# Side-chain changes in a minibinder against a Pyricularia DUF7053 domain-containing protein

The target was a DUF7053 domain-containing protein from Pyricularia.

Target sequence: MVAQMTIEVSYPLPPDLPPSAVLAALHTSYEPLMKPHPFQKGFKRRPLSVDEVVDDPFFRADGRKLESYEVSDRIPILPGVHKDITVPAVFQSFDGGVRCRADAPGGVRIWSVYEPRKAAAAGGESGGAGFELHETAVIECSAIFKRFVAKNFETSHRENLKGIVGLLADMHRQGEKRGVLTGM

Starting binder sequence: MTEEQKKEIAELVDRVLKKIDPDYAKDDPEDYELVKKLATAYLNGEDDPSVSSSSGAAFVYLVLEAIRELQ

Predicted complex (target, then binder):
Amino acid sequence: MVAQMTIEVSYPLPPDLPPSAVLAALHTSYEPLMKPHPFQKGFKRRPLSVDEVVDDPFFRADGRKLESYEVSDRIPILPGVHKDITVPAVFQSFDGGVRCRADAPGGVRIWSVYEPRKAAAAGGESGGAGFELHETAVIECSAIFKRFVAKNFETSHRENLKGIVGLLADMHRQGEKRGVLTGM
Amino acid sequence: MTEEQKKEIAELVDRVLKKIDPDYAKDDPEDYELVKKLATAYLNGEDDPSVSSSSGAAFVYLVLEAIRELQ
Repeated sequence: MVAQMTIEVSYPLPPDLPPSAVLAALHTSYEPLMKPHPFQKGFKRRPLSVDEVVDDPFFRADGRKLESYEVSDRIPILPGVHKDITVPAVFQSFDGGVRCRADAPGGVRIWSVYEPRKAAAAGGESGGAGFELHETAVIECSAIFKRFVAKNFETSHRENLKGIVGLLADMHRQGEKRGVLTGM
Repeated sequence: MTEEQKKEIAELVDRVLKKIDPDYAKDDPEDYELVKKLATAYLNGEDDPSVSSSSGAAFVYLVLEAIRELQ
């Protein structure tokens, strides 16, 4: 028996990272969505079989070509004991953001949509109005684990967003430095 | 893997699950013990494919988050 749950999480963008820069960076490369993942030890582009995606309505005709990656994690359990897992991830860019489906071992599947957007309650007043990176995520897992997943999923994904935003901000600052240098 | 390491993994699993949801063992002890057994077997490499086909990976996700919180 499988269960599904949906959450939405957000993380604020720093003032020097405009939402258009977030969108442009994510449309250029999906590495910022994979690289900050804890315990990740590597990722690489992989071939995508049509059979893997043809029946999944999550990927839509309004989006661009699908790209598949293999993400490798090494999870430390005890000193000298670890667990290695491999997670295929399929990405699709669309005008407002990026869709990602990740297939964890044991039939766990996560459908995430990442979108930069205006923060609903930034600062509690208009003077604090800012932008955020937003994730809508659906997790499919065994029903027996649903209670534990629901308790910790939101916090886990918010921490992932923090890492993603941090990397995007660093990349943006480096891009601004190169654009300022004239080398004349 | 040693029997002592397997015991330490079982104790780790129990601590993690209780941290995530302190009331689960009281609320539904049969489900709690099954979850604990499956997660422990997965981490020990003793999981039976017929028992753990979809459940072990969900626990890996939970363990990752619990270890992150403890560290």

All structures and binding effects described here were predicted by computation, and none was measured in the laboratory.

## I20V+Y24W+S55F

The predicted affinity of the I20V+Y24W+S55F mutant came out even with that of the starting design, which remained the baseline. In the loop after the binder's first helix, W24 lay against target R147 and F148 as tyrosine had, while V20 exchanged target K151 for N152. In helix 3, F55 kept the serine's contact with target F145. The larger rings found no new partners, and binder D21, Y32 and V35 lost touch with target F148.

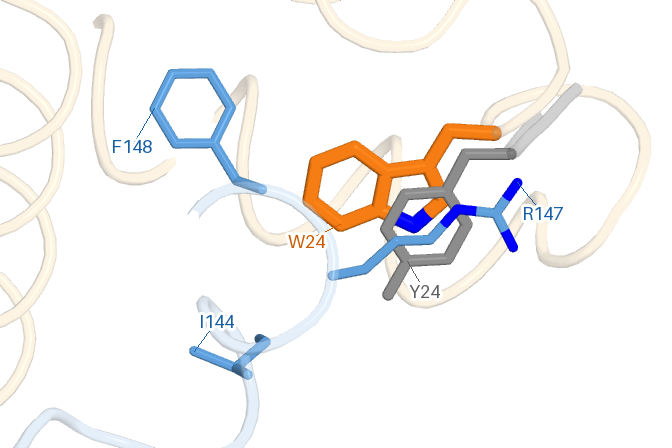
Y24W beside target I144, R147 and F148, with the old side chain in gray, the new one in orange and target residues in blue. Only one of the repeated predictions is pictured each time, with dashes for its possible hydrogen bonds; the text follows the consensus of the predictions, so the two can differ.

## L62V+L64F+R68A

Binding was modelled for L62V+L64F+R68A, which neither helped nor hurt. Within helix 3, V62 still met target V149, F64 added target I85 to F39 and I75, and A68 touched target F39 instead of P38. The added ring may have offset the shortening of the other two side chains.

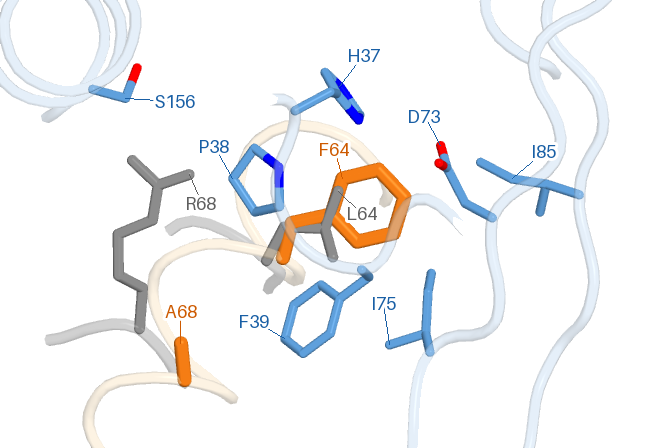
L64F+R68A among target H37, P38, F39, D73, I75, I85 and S156.

## D23Q+S55A

The D23Q+S55A mutant was predicted to bind much like the baseline. Loop position 23 only grazed target R147 with either side chain, which suggested that its charge mattered little. A55 drew back from target F145, while binder R68 gained a hydrogen bond to target H37.

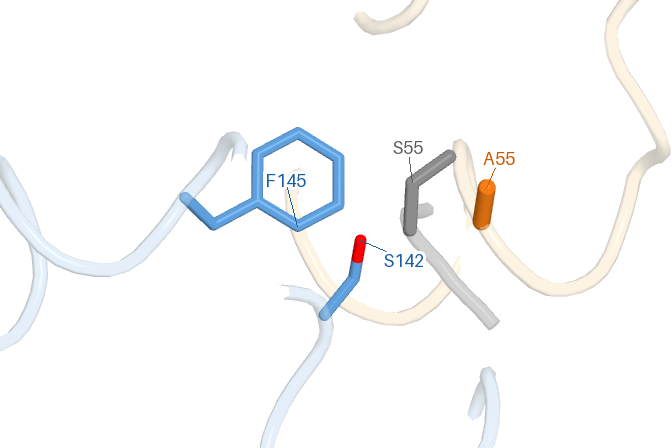
S55A beside target S142 and F145.

## V35L+A57L

V35L+A57L left the binder's predicted hold on the target about as it was. In helix 2, L35 retained target F145 and F148 but lost I144. In helix 3, alanine had rested on target V108, whereas L57 merely brushed V108 and P105, so extra bulk brought no closer packing.

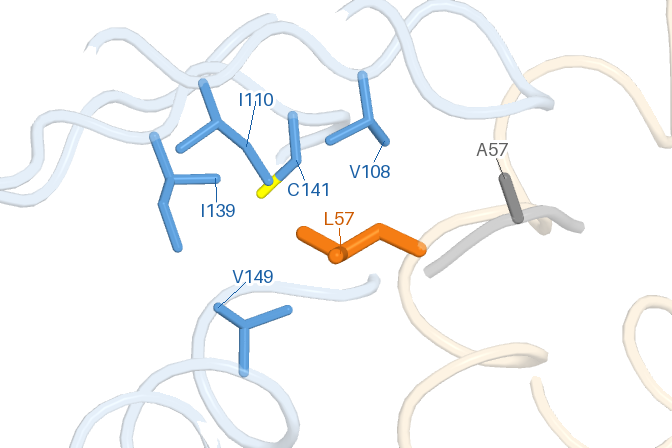
A57L near target V108, I110, I139, C141 and V149, with the old binder laid onto the new pose.

## I20V+Y24W+V63L

With I20V+Y24W+V63L, predicted affinity improved, and all three changes entered the baseline. Position 63 in helix 3 had made no steady contact, but leucine reached target F148, which binder V20 and W24 also touched. Elsewhere, binder S55 gained target S142 and binder I67 gained target I77.

I20V and Y24W had brought no gain alongside S55F, which pointed to V63L, although it was never tested alone. The longer side chain plausibly helped enclose the target's aromatic ring.

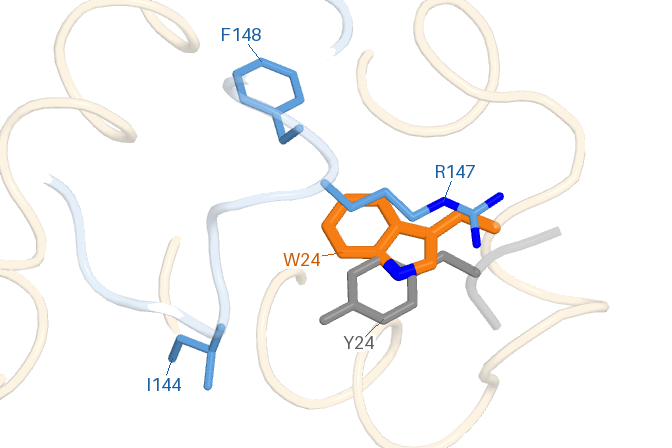
Y24W with target I144, R147 and F148.

## A57V+A66D

The computed outcome of A57V+A66D was no real change in binding. In helix 3, V57 kept target G106 but lost P105 and V108, while D66 replaced a glancing contact with target F148 by a hydrogen bond to N152. That bond may only have repaid the lost packing or the cost of stripping water from a carboxylate.

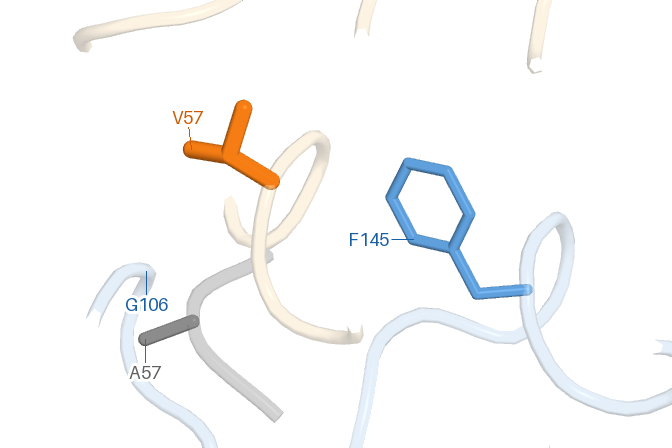
A57V near target G106 and F145, with the old binder laid onto the new pose.

## S52M+Q71N

Set against the baseline, S52M+Q71N came out level in predicted affinity. Loop residue 52 skimmed target G106 before and after. At the binder's C-terminus, the shorter asparagine loosened the glutamine's contacts with target F39 and P76, which therefore seemed to contribute little.

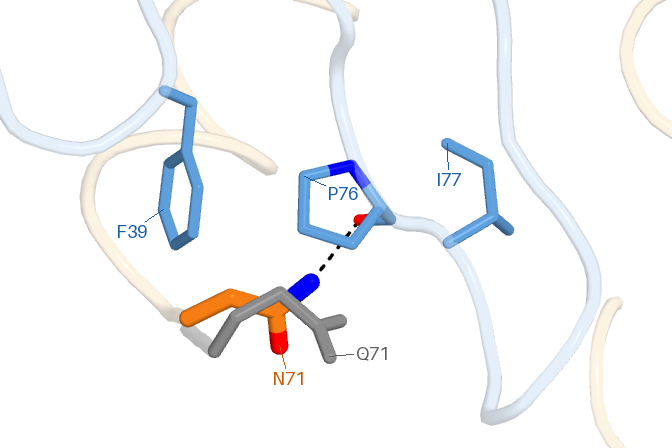
Q71N beside target F39, P76 and I77.

## W24D+R68I

Binding was modelled for W24D+R68I, which hurt it severely. D24 formed a salt bridge with target R147 and still touched F148, but binder D27 lost its own bridge to that arginine. I68 stayed against target F39 and I75 and added P38, yet could not pair with D73. Losing either the broad indole surface or the positive charge could explain the result, although R68A had been tolerated in an earlier background.

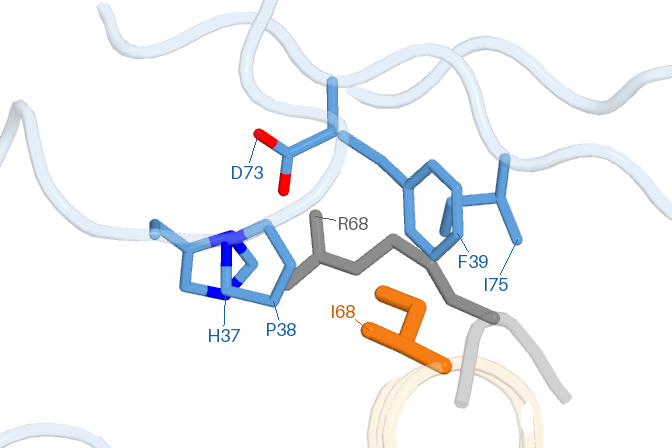
R68I among target H37, P38, F39, D73 and I75.

## D21E+D27W+L34W

The D21E+D27W+L34W mutant was predicted to be a far weaker binder than the baseline. Loop residues D21 and D27 had both formed salt bridges with target R147, while L34 in helix 2 had grazed target I144. The mutant could not be placed reliably on the target, so its contacts were unknown. Disrupted charge pairing and crowding by two tryptophans were both possible causes.

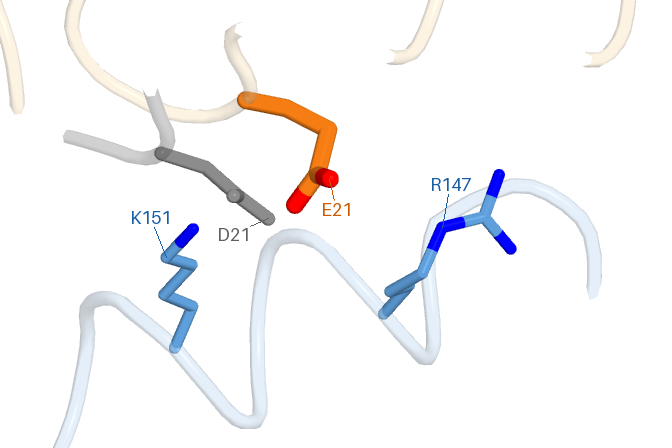
D21E with target R147 and K151.

## V51I+S54T+Q71M

V51I+S54T+Q71M left the modelled grip on the target essentially unaltered. Loop position 51 had no lasting contact in either form, and T54 retained only target G106 among the serine's faint contacts. M71 let go of target F39 and P76, again suggesting that the terminal residue was dispensable.

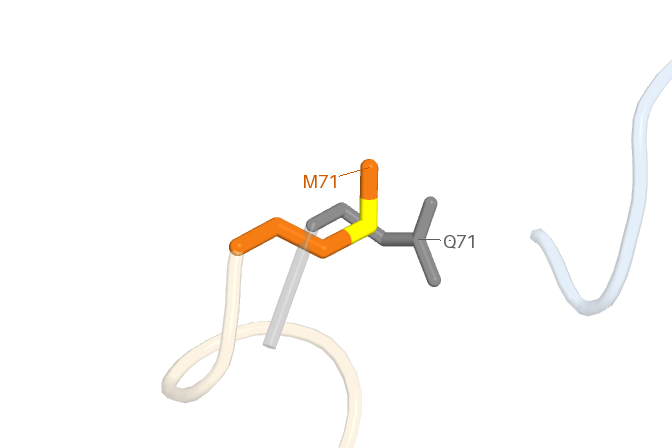
Q71M, with the old binder laid onto the new pose and no target residue close enough to draw.

## S52L+S55A+F59K

With S52L+S55A+F59K, predicted affinity worsened. F59 in helix 3 had lain against target F145 and F148, whereas lysine touched S142 and F145 and gave up F148. L52 lost its faint contact with target G106, and A55 eased away from target S142. Since S55A and another change at 52 had been tolerated, the likeliest cause was a charge replacing a ring in an aromatic cluster.

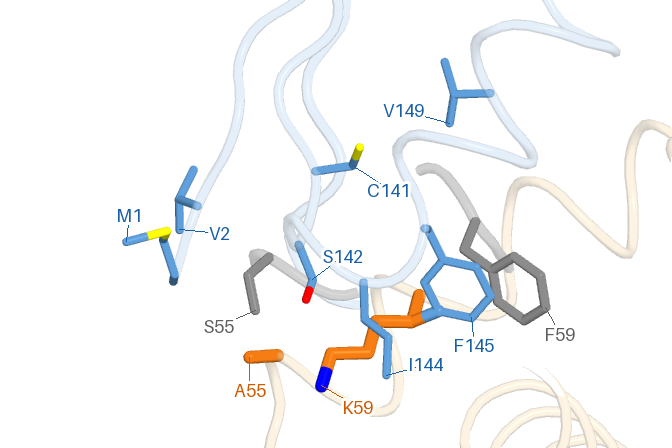
F59K+S55A near target residues including C141, S142, I144, F145 and V149.

## K37R+L62F

The computed outcome of K37R+L62F was a gain in binding, and both changes were carried forward. F62 kept target V149 and F153, gave up F148, reached I110 and I139, and made a backbone hydrogen bond with N152. Binder E65 also gained a hydrogen bond to target N152. Position 37 in helix 2 had no steady contact in either form, so the ring probably drove the gain by filling a hydrophobic hollow more fully.

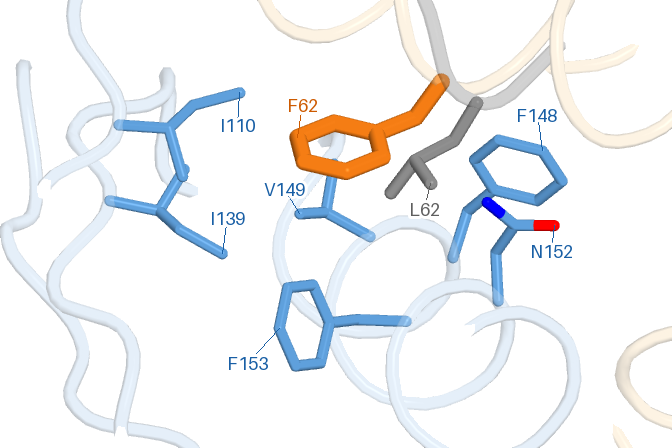
L62F among target I110, I139, F148, V149, N152 and F153.

## D23R+F62R+I67P

The predicted affinity of D23R+F62R+I67P fell far behind the baseline. The binder shifted on the target: R62 met only target F148 instead of the hollow, and P67 traded target I75 and I77 for F39. R23 remained marginal to target R147. Arginine is costly to bury and proline disrupts helical hydrogen bonding, so either could have unseated helix 3.

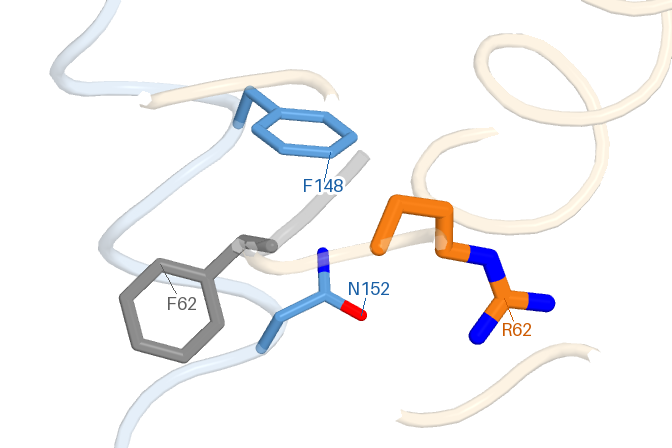
F62R near target F148 and N152, with the old binder laid onto the new pose.

## A57L+Y61F+R68E

Modelling A57L+Y61F+R68E indicated that it hurt binding. L57 added target P105, but F61 retained only target I85, where tyrosine had also covered V87, A104, P105 and I110. E68 lost the hydrogen bond to target H37 and the salt bridge with D73. Reduced packing and a reversed charge near an aspartate were both plausible causes.

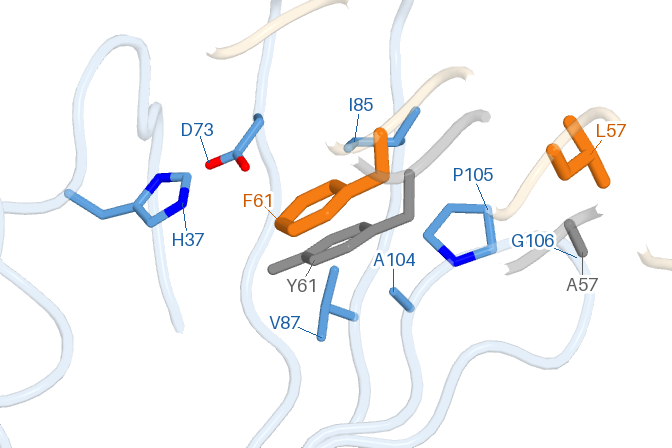
Y61F+A57L near target residues including I85, V87, A104, P105 and G106.

## E30D+S55F

The E30D+S55F mutant was predicted to bind more weakly than the baseline. Position 30 in helix 2 made no steady contact with either acid, while F55 kept target S142 and added F145. These contacts did not explain the loss.

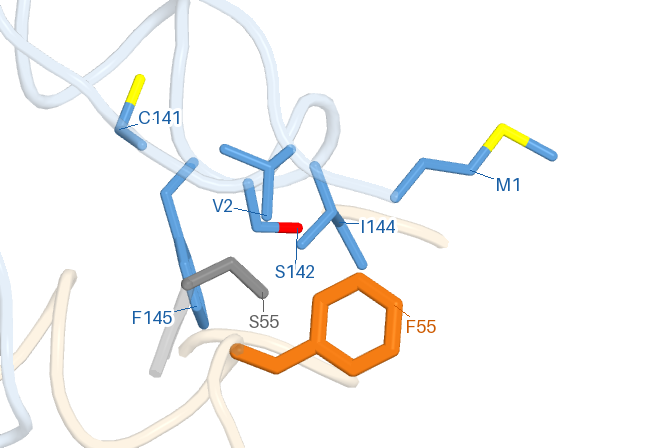
S55F beside target M1, V2, C141, S142, I144 and F145.

## A39G+S55F+V60K

A39G+S55F+V60K tightened the predicted hold on the target and became the baseline. Here F55 left target S142 to lie against I144 and F145, suitable partners for a phenyl ring. Binder M1, D21 and L43 gained packing on target V81, R147 and I77 respectively, while binder V20 lost target K151 and N152.

Neither position 39 in helix 2 nor position 60 in helix 3 steadily touched the target, before or after. Because earlier mutants containing S55F had brought no gain, these companions may have acted indirectly by altering how the helices sat.

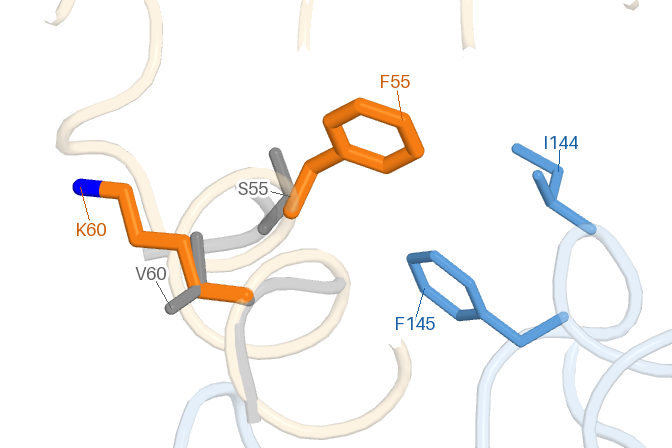
S55F+V60K with target I144 and F145, the old binder laid onto the new pose.

## F55M+A57L

With F55M+A57L, predicted affinity worsened sharply. M55 abandoned target I144 and F145 for V2 and S142, L57 moved from target P105 to G106 and V108, and binder Y42 lost target K83. A57L had appeared in one neutral and one weaker mutant, so the lost ring was a reasonable suspect, although leucine may have contributed.

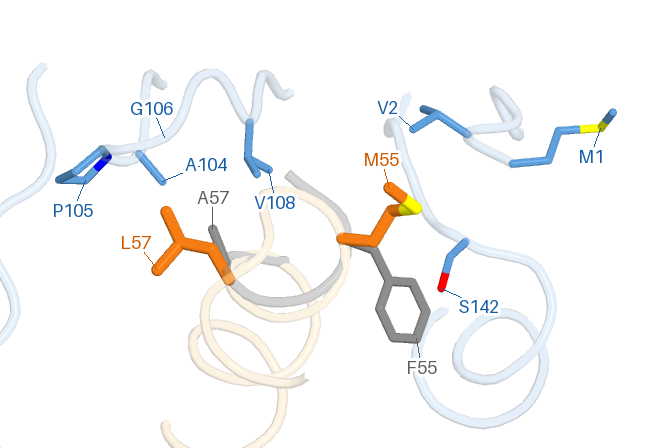
F55M+A57L near target residues including V2, P105, G106, V108 and S142, with the old binder laid onto the new pose.

## The final design and what the predictions favored

The best design carried I20V+Y24W+K37R+A39G+S55F+V60K+L62F+V63L. It was predicted to bind far better than the starting design, with a confidently modelled interface.

Final binder sequence: MTEEQKKEIAELVDRVLKKVDPDWAKDDPEDYELVKRLGTAYLNGEDDPSVSSSFGAAFKYFLLEAIRELQ

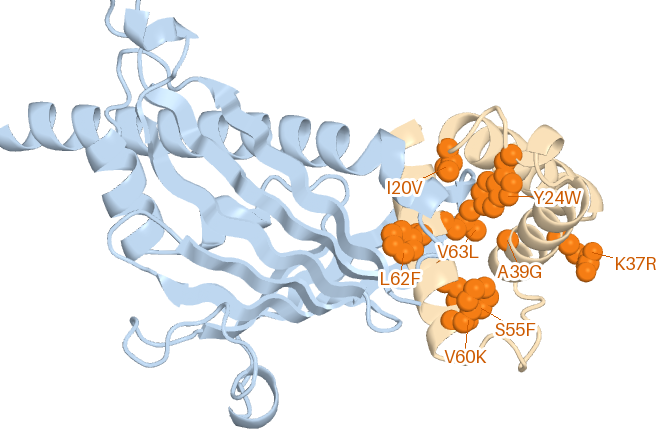
The final complex, with the target in pale blue, the binder in pale orange and side chains that differ from the start as orange spheres.

The predictions favored hydrophobic, largely aromatic coverage of target I144, F145, F148 and V149. Binder W24, F55, F59 and F62 supplied much of it, with F62 extending to target V108, I139 and C141. Leucine appeared preferable at binder position 63, although its contact did not persist in the final model, and F55 accompanied a gain only alongside A39G+V60K.

Around this core, the favored design kept Y61 against target A104 and P105, and aliphatic side chains at 9, 12, 43 and 67 against target I77. It also paired complementary charges: binder D21 and D27 with target R147, and binder R68 with target D73. Changes at binder positions 51, 54 and 71 made little predicted difference.

The predictions disfavored mutants that put charges in place of the rings at 24, 59 or 62, proline in helix 3, tryptophans at 27 and 34, glutamate at 68, or methionine in place of F55, and no mutant with a larger residue at 57 improved. Each of these changes came with others, so the individual penalties remained inferences.